Q: The target is a stress-response A/B barrel domain-containing protein from Spirosomataceae, possibly a single domain of it: MAFACSPKEESQEVETEATSEANPITEPAEINPFIHHVYFYLNNPESKEDRDKLVEGLNKLAEVETIQAHYIGFPASTDREVIVKDYQVSWMCFFKNLEEEEMYQKDPIHLKFIEDYGHLWSTVKVYDSIGE

The starting nanobody, numbered sequentially along its chain, is: EVQLVESGGGLVQPGGSLRLSCAASGSIFEIIAMAWYRQAPGKGRELVAGIFGGILISYADSVKGRFTISRDNAKNTLYLQMNSLRPEDTAVYYCAFLLRLDRSGEWTNYWGQGTLVTVSS

This is the structural model for those sequences.
Amino acid sequence: MAFACSPKEESQEVETEATSEANPITEPAEINPFIHHVYFYLNNPESKEDRDKLVEGLNKLAEVETIQAHYIGFPASTDREVIVKDYQVSWMCFFKNLEEEEMYQKDPIHLKFIEDYGHLWSTVKVYDSIGE
Amino acid sequence: EVQLVESGGGLVQPGGSLRLSCAASGSIFEIIAMAWYRQAPGKGRELVAGIFGGILISYADSVKGRFTISRDNAKNTLYLQMNSLRPEDTAVYYCAFLLRLDRSGEWTNYWGQGTLVTVSS
């Protein structure tokens, strides 16, 4: 079960079919996702109620069409000094490319999320990354 | 550091008008959202009107048709024109800006200190 979702190791040769048809026509699905990762810092970090409200909002936000995958997380029970654990909620999204992340930013669902839930946080920290 | 300076509150009779202003000072890279909230005595803070992503303009049902939110991008200033005021509009009004201050990935909510609006005959 060689699950080749790892982008690291790939022999990415496309094999050509000899006689019966030309090269397989593959639409290049690329491939290197745009990762939008957000860490939320709540006004009331100890409030489970406020955390649960934020998660409710994120579940609605997850309906934006350009999101390929999403994950909602919380600080893990780990203790090495390098680990940042001062946030309350982690929101991680995968998009096809920057353009689709920009569409997410302007999506009415995203703007409604800020409207309905934006009062819950003091700060968010946003990390955007791409593959090569 | 960013400061929000609110003005325009006061005492007014029912049916009157007020115009609230909220100016942001300081170095701002991007404004993500701008909004007016209010809090009446004994109640929670509620959204009155907002501009989200520079695109979505939203109003609480209780103020639609009477209040108009607007902004002056050059001055980083948010306004709330409040017409046909009613006693139930009596509250402390707060402005809030969700801002990026620089190219860092941080978005931070800033709140004004509030301005009192009293609608009473």
């Amino acid at each position: 079960m060689a699950f080749a979702c790892s982008p690291k190791e790939e022999s990415q040769e496309v094999e050509t079919e000899a006689t019966s048809e030309a090269n397989p026509i593959t639409e290049p699905a690329e491939i290197n996702p745009f990762i939008h990762h957000v860490y939320f810092y709540l006004n009331n970090p100890e409030s489970k109620e406020d955390r649960d409200k934020l998660v409710e909002g994120l579940n609605k936000l997850a309906e934006v069409e350009t999101i390929q995958a999403h994950y909602i997380g919380f600080p893990a029970s780990t203790d090495r000094e390098v680990i940042v654990k001062d946030y309350q909620v982690s929101w991680m999204c995968f998009f096809k490319n920057l353009e689709e992340e920009e569409m997410y930013q302007k999506d009415p669902i995203h703007l409604k999320f800020i409207e309905d839930y934006g009062h819950l946080w003091s700060t968010v920290k946003v990390y955007d990354s791409i593959g090569e | 550091e960013v400061q929000l300076v609110e003005s325009g509150g006061g005492l007014v009779q029912p049916g009157g008008s007020l115009r609230l202003s909220c100016a942001a000072s300081g170095s701002i890279f991007e404004i993500i959202a701008m909004a007016w909230y209010r809090q009446a005595p004994g109640k929670g803070r509620e959204l009155v009107a907002g501009i989200f992503g520079g695109i979505l303009i939203s109003y609480a049902d209780s103020v639609k048709g009477r209040f108009t939110i607007s902004r002056d991008n050059a001055k980083n200033t948010l306004y709330l024109q409040m017409n046909s005021l009613r006693p139930e509009d009596t509250a402390v009004y707060y402005c809030a800006f969700l801002l990026r201050l620089d190219r860092s990935g941080e978005w931070t909510n800033y709140w004004g200190q509030g301005t009192l609006v009293t609608v009473s005959s």

All structures and changes in binding here come from prediction, not measurement.

Does the nanobody substitution G105V tend to improve or spoil predicted binding?

A: It tends to spoil it, badly. G105, in CDR3, makes a backbone-to-backbone hydrogen bond with the target's strand residue V126. The mutant cannot be placed reliably on the target, so its contacts offer no explanation.

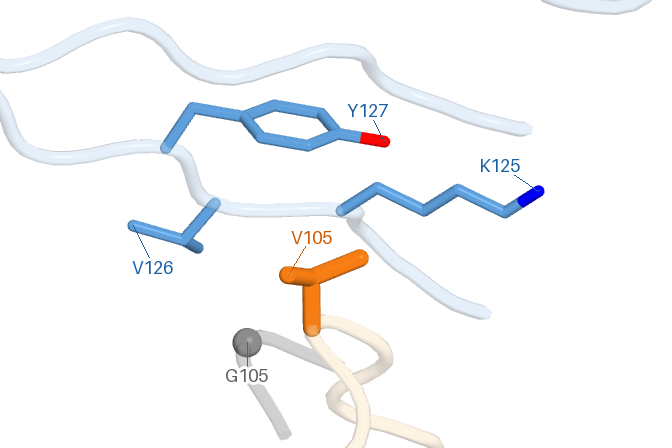
G105V near target K125, V126 and Y127, with the old side chain gray, the new one orange and target residues blue. In every panel, a dashed line is a polar contact in that particular model; only those that persist from model to model count as bonds in the text.

Q: Which direction does predicted affinity move with F52G?

A: Sharply downward. F52, in CDR2, rests against the target's helical I114 and E115. Glycine removes the ring, probably leaving that surface uncovered, and no dependable pose emerges.

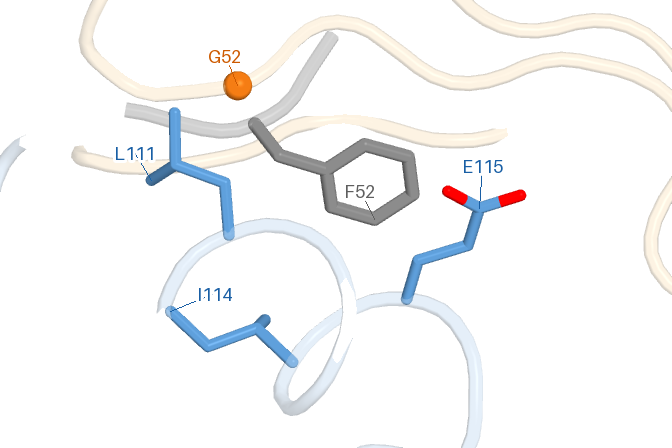
F52G, laid onto the parent's pose, with target L111, I114 and E115.

Q: Give a verdict on N109W: tighter, looser or the same?

A: Much tighter, as modelled. N109, in CDR3, hydrogen-bonds to the backbone of target G118, W121 and S122. Tryptophan keeps the G118 and S122 bonds and trades the third for packing against G118 and W121. Glycine's lack of a side chain plausibly lets the broad ring lie close and bury more surface. This mutant becomes the parent sequence.

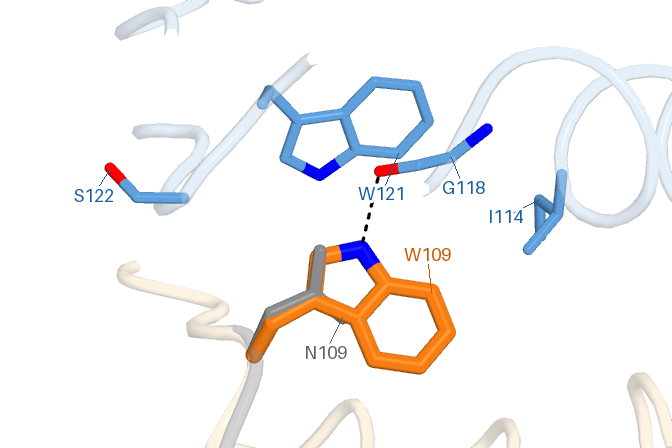
N109W with target I114, G118, W121 and S122.

Q: With W109 in place, does G105V tend to improve or spoil binding?

A: It seems to do neither in the prediction. Valine preserves the backbone bond to target V126 and leans on K125, V126 and Y127, without clear benefit. Perhaps the firmer grip at 109 lets the loop tolerate it. The parent sequence keeps glycine.

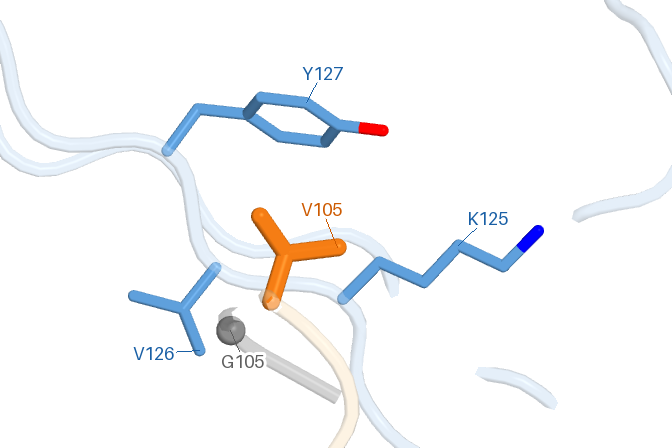
G105V in the W109 background, with target K125, V126 and Y127.

Q: Which way does computed affinity move with L98V?

A: Far downward. L98, in CDR3, only grazes target I114 and W121, and with valine the binding arrangement becomes uncertain. A shorter side chain may leave a gap or support the loop less well.

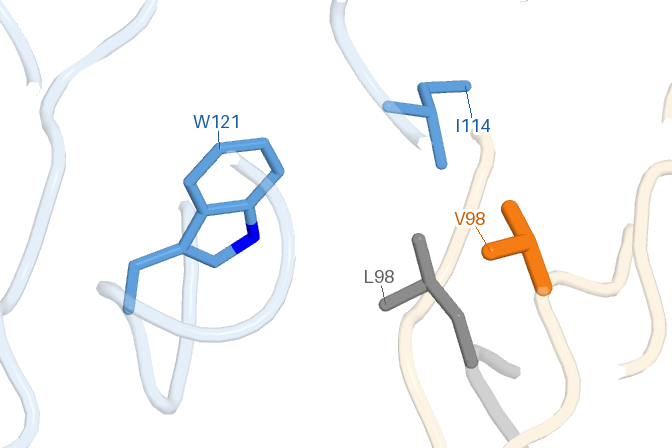
L98V with target I114 and W121.

Q: And the verdict on L98F?

A: Tighter, by prediction. Where leucine hardly reaches, phenylalanine packs against target W121. Together with the valine result, this suggests a space that rewards a larger hydrophobic group. F98 joins W109 in the parent sequence.

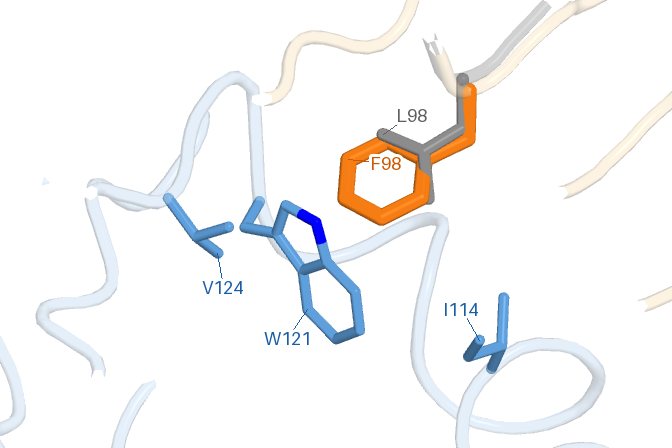
L98F with target I114, W121 and V124.

Q: Does S58Y tend to help or harm binding?

A: It is predicted to harm it severely. S58, in CDR2, hydrogen-bonds to target E115, and the mutant has no trustworthy pose. Tyrosine also carries a hydroxyl, but probably holds it too far out, on a ring too bulky for this spot.

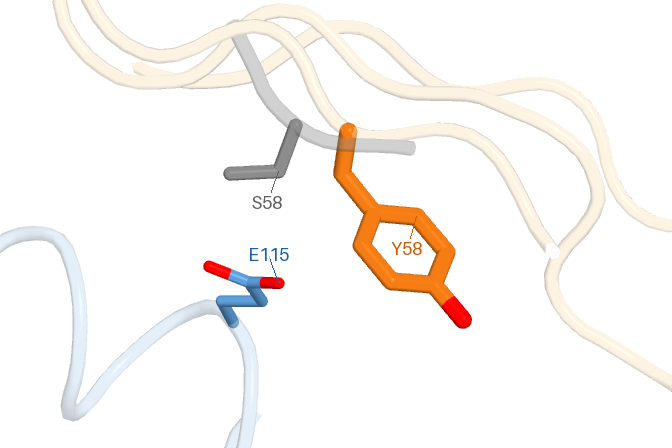
S58Y with target E115.

Q: Where does expected affinity go with G53R?

A: Steeply down. G53, in CDR2, just brushes target L111, and the mutant finds no convincing placement. Arginine may crowd the helix or disturb a loop shape that needs glycine.

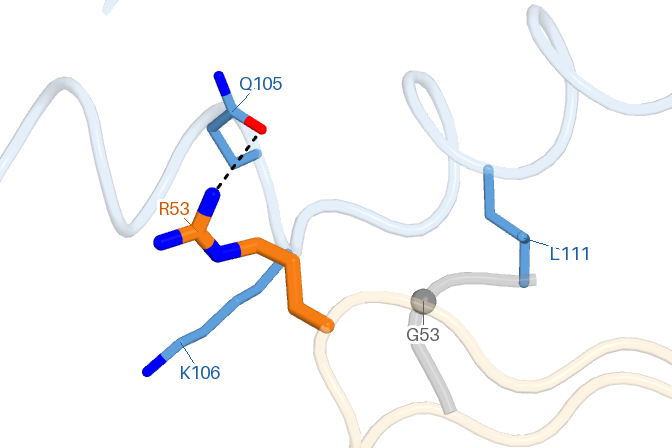
G53R with target Q105, K106 and L111.

Q: Is G105N tighter, looser or the same?

A: Tighter in the model. Asparagine retains the backbone pairing with target V126 and adds another hydrogen bond to that residue's backbone, as suits an amide beside a strand edge. Relative to the parent, the nanobody's E106 gains a salt bridge to target K125 but stops packing against T123, and its W107 gains contact with V126. The parent sequence now carries L98F/G105N/N109W.

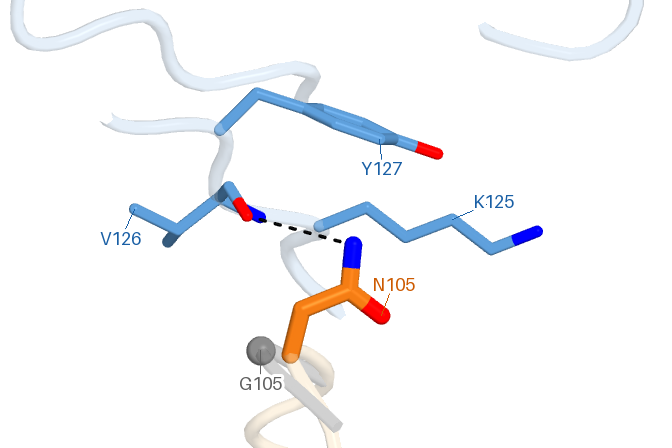
G105N with target K125, V126 and Y127.

Q: Does N105R tend to improve or spoil binding?

A: It spoils predicted binding greatly. Both bonds to target V126 disappear and arginine makes no lasting contact, although the nanobody's E106 returns to target T123. A long, positive side chain may be a poor neighbour for the target's K125.

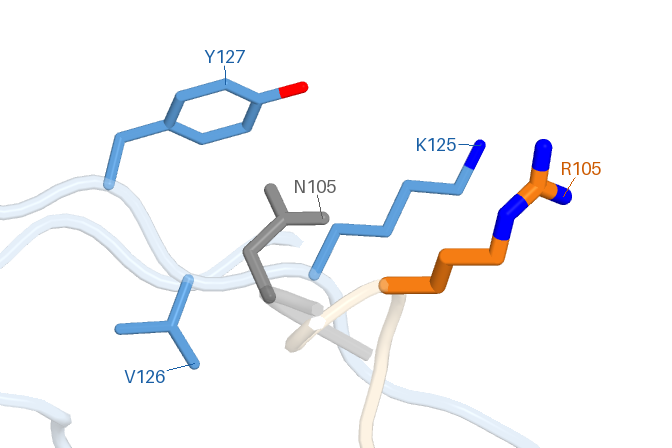
N105R with target K125, V126 and Y127.

Q: Which direction does modelled affinity take with F52K?

A: Far downward. Lysine hydrogen-bonds to target H110 and the backbone of target Q105, and touches L111 and I114, but gives up the ring's contact with E115. The nanobody's W109 gains target I114 while its I55 loses L111. The new polar bonds apparently cannot replace aromatic packing.

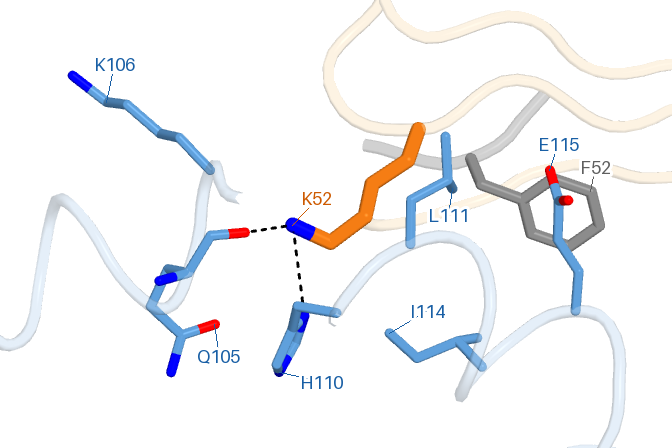
F52K with target Q105, H110, L111, I114 and E115.

Q: What is the verdict on N105S?

A: Looser, as computed. Serine keeps the backbone pairing and touches target V126, but lacks asparagine's extra bond. The nanobody's W107 also loses V126, while its E106 regains target T123. Serine is probably too short to stand in for the amide.

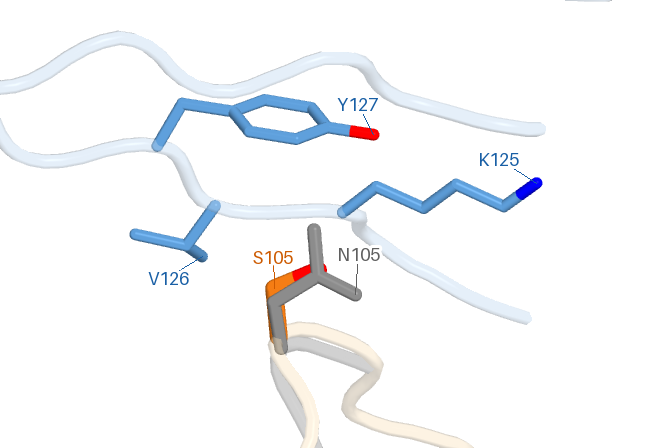
N105S with target K125, V126 and Y127.

Q: Does F52L tend to improve or spoil binding?

A: The prediction has it spoiling binding markedly. Leucine sits against target L111 instead of I114 and E115. The nanobody's Y37 gains a hydrogen bond to the target's E115 backbone, and its W109 reaches I114. However, its I55 loses target L111, and its N105 swaps the extra V126 bond for one to Y127. Hydrophobicity alone seems insufficient at 52, where the flat ring likely matters.

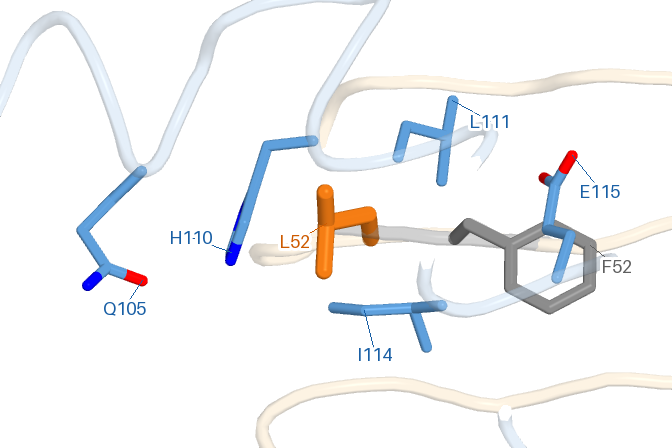
F52L with target Q105, H110, L111, I114 and E115.

Q: Which way does predicted affinity move with L56G?

A: Downward. L56, in CDR2, packs against target L111. Glycine makes no stable contact, and the neighbouring I55 loses L111 too, suggesting that the two nanobody residues work as one hydrophobic patch.

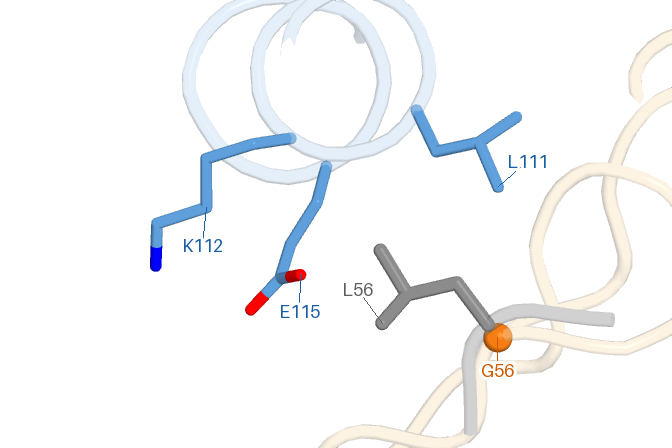
L56G with target L111, K112 and E115.

Q: Give a verdict on L56V: tighter, looser or the same?

A: Much looser, by prediction. Valine still touches target L111, but the nanobody's I55 again loses it, so leucine's shape may help position its neighbour. The contacts do not explain why valine fares so poorly.

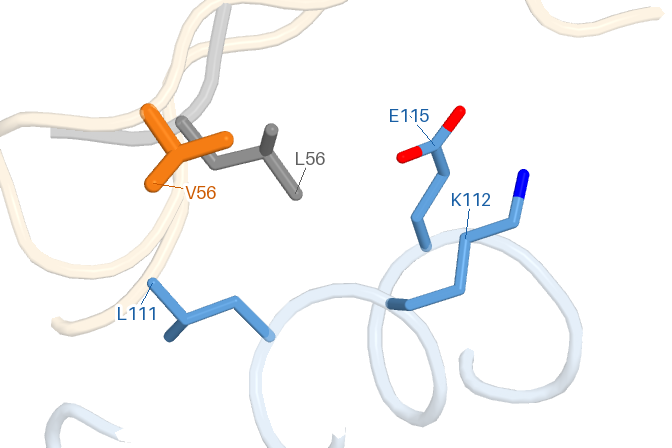
L56V with target L111, K112 and E115.

Q: Which design comes out best overall?

A: L98F/G105N/N109W, predicted to bind far better than the start, with a confidently modelled interface: EVQLVESGGGLVQPGGSLRLSCAASGSIFEIIAMAWYRQAPGKGRELVAGIFGGILISYADSVKGRFTISRDNAKNTLYLQMNSLRPEDTAVYYCAFFLRLDRSNEWTWYWGQGTLVTVSS

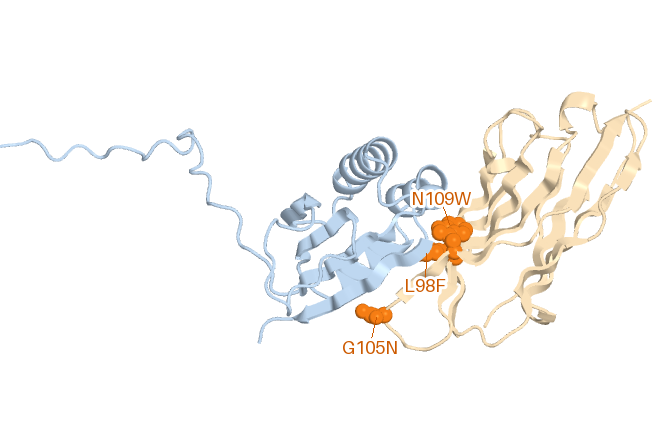
The whole final complex, with the target pale blue, the nanobody pale orange and side chains that differ from the start as orange spheres.

Q: What does this target want from a binder?

A: The predictions favor gripping a strand and the adjacent helical surface together. Along the strand, the nanobody's N105, W107 and W109 pair with the backbone of target V126, V124 and S122. Asparagine is the best residue tried at 105, apparently for its extra hydrogen bond. The nanobody's E106 and T108, never varied, supply a salt bridge to target K125 and a hydrogen bond to T123.

Around target W121, large aromatics are favored: tryptophan at nanobody position 109, which also covers target G118, and phenylalanine at 98, which also reaches target V124.

On the helical side, the predictions favor keeping CDR2 as it starts: F52 against target I114 and E115, I55 and L56 against L111, a small hydrogen-bonding S58 beside E115, and glycine at 53. The framework's Y37 and L47 add packing against target H119 and E115.

They argue against replacing the ring at nanobody position 52, shortening 56 or 98, adding bulk at 53 or 58, and placing arginine or serine at 105. New contacts alone are no assurance of better predicted binding, especially when established ones are lost in exchange.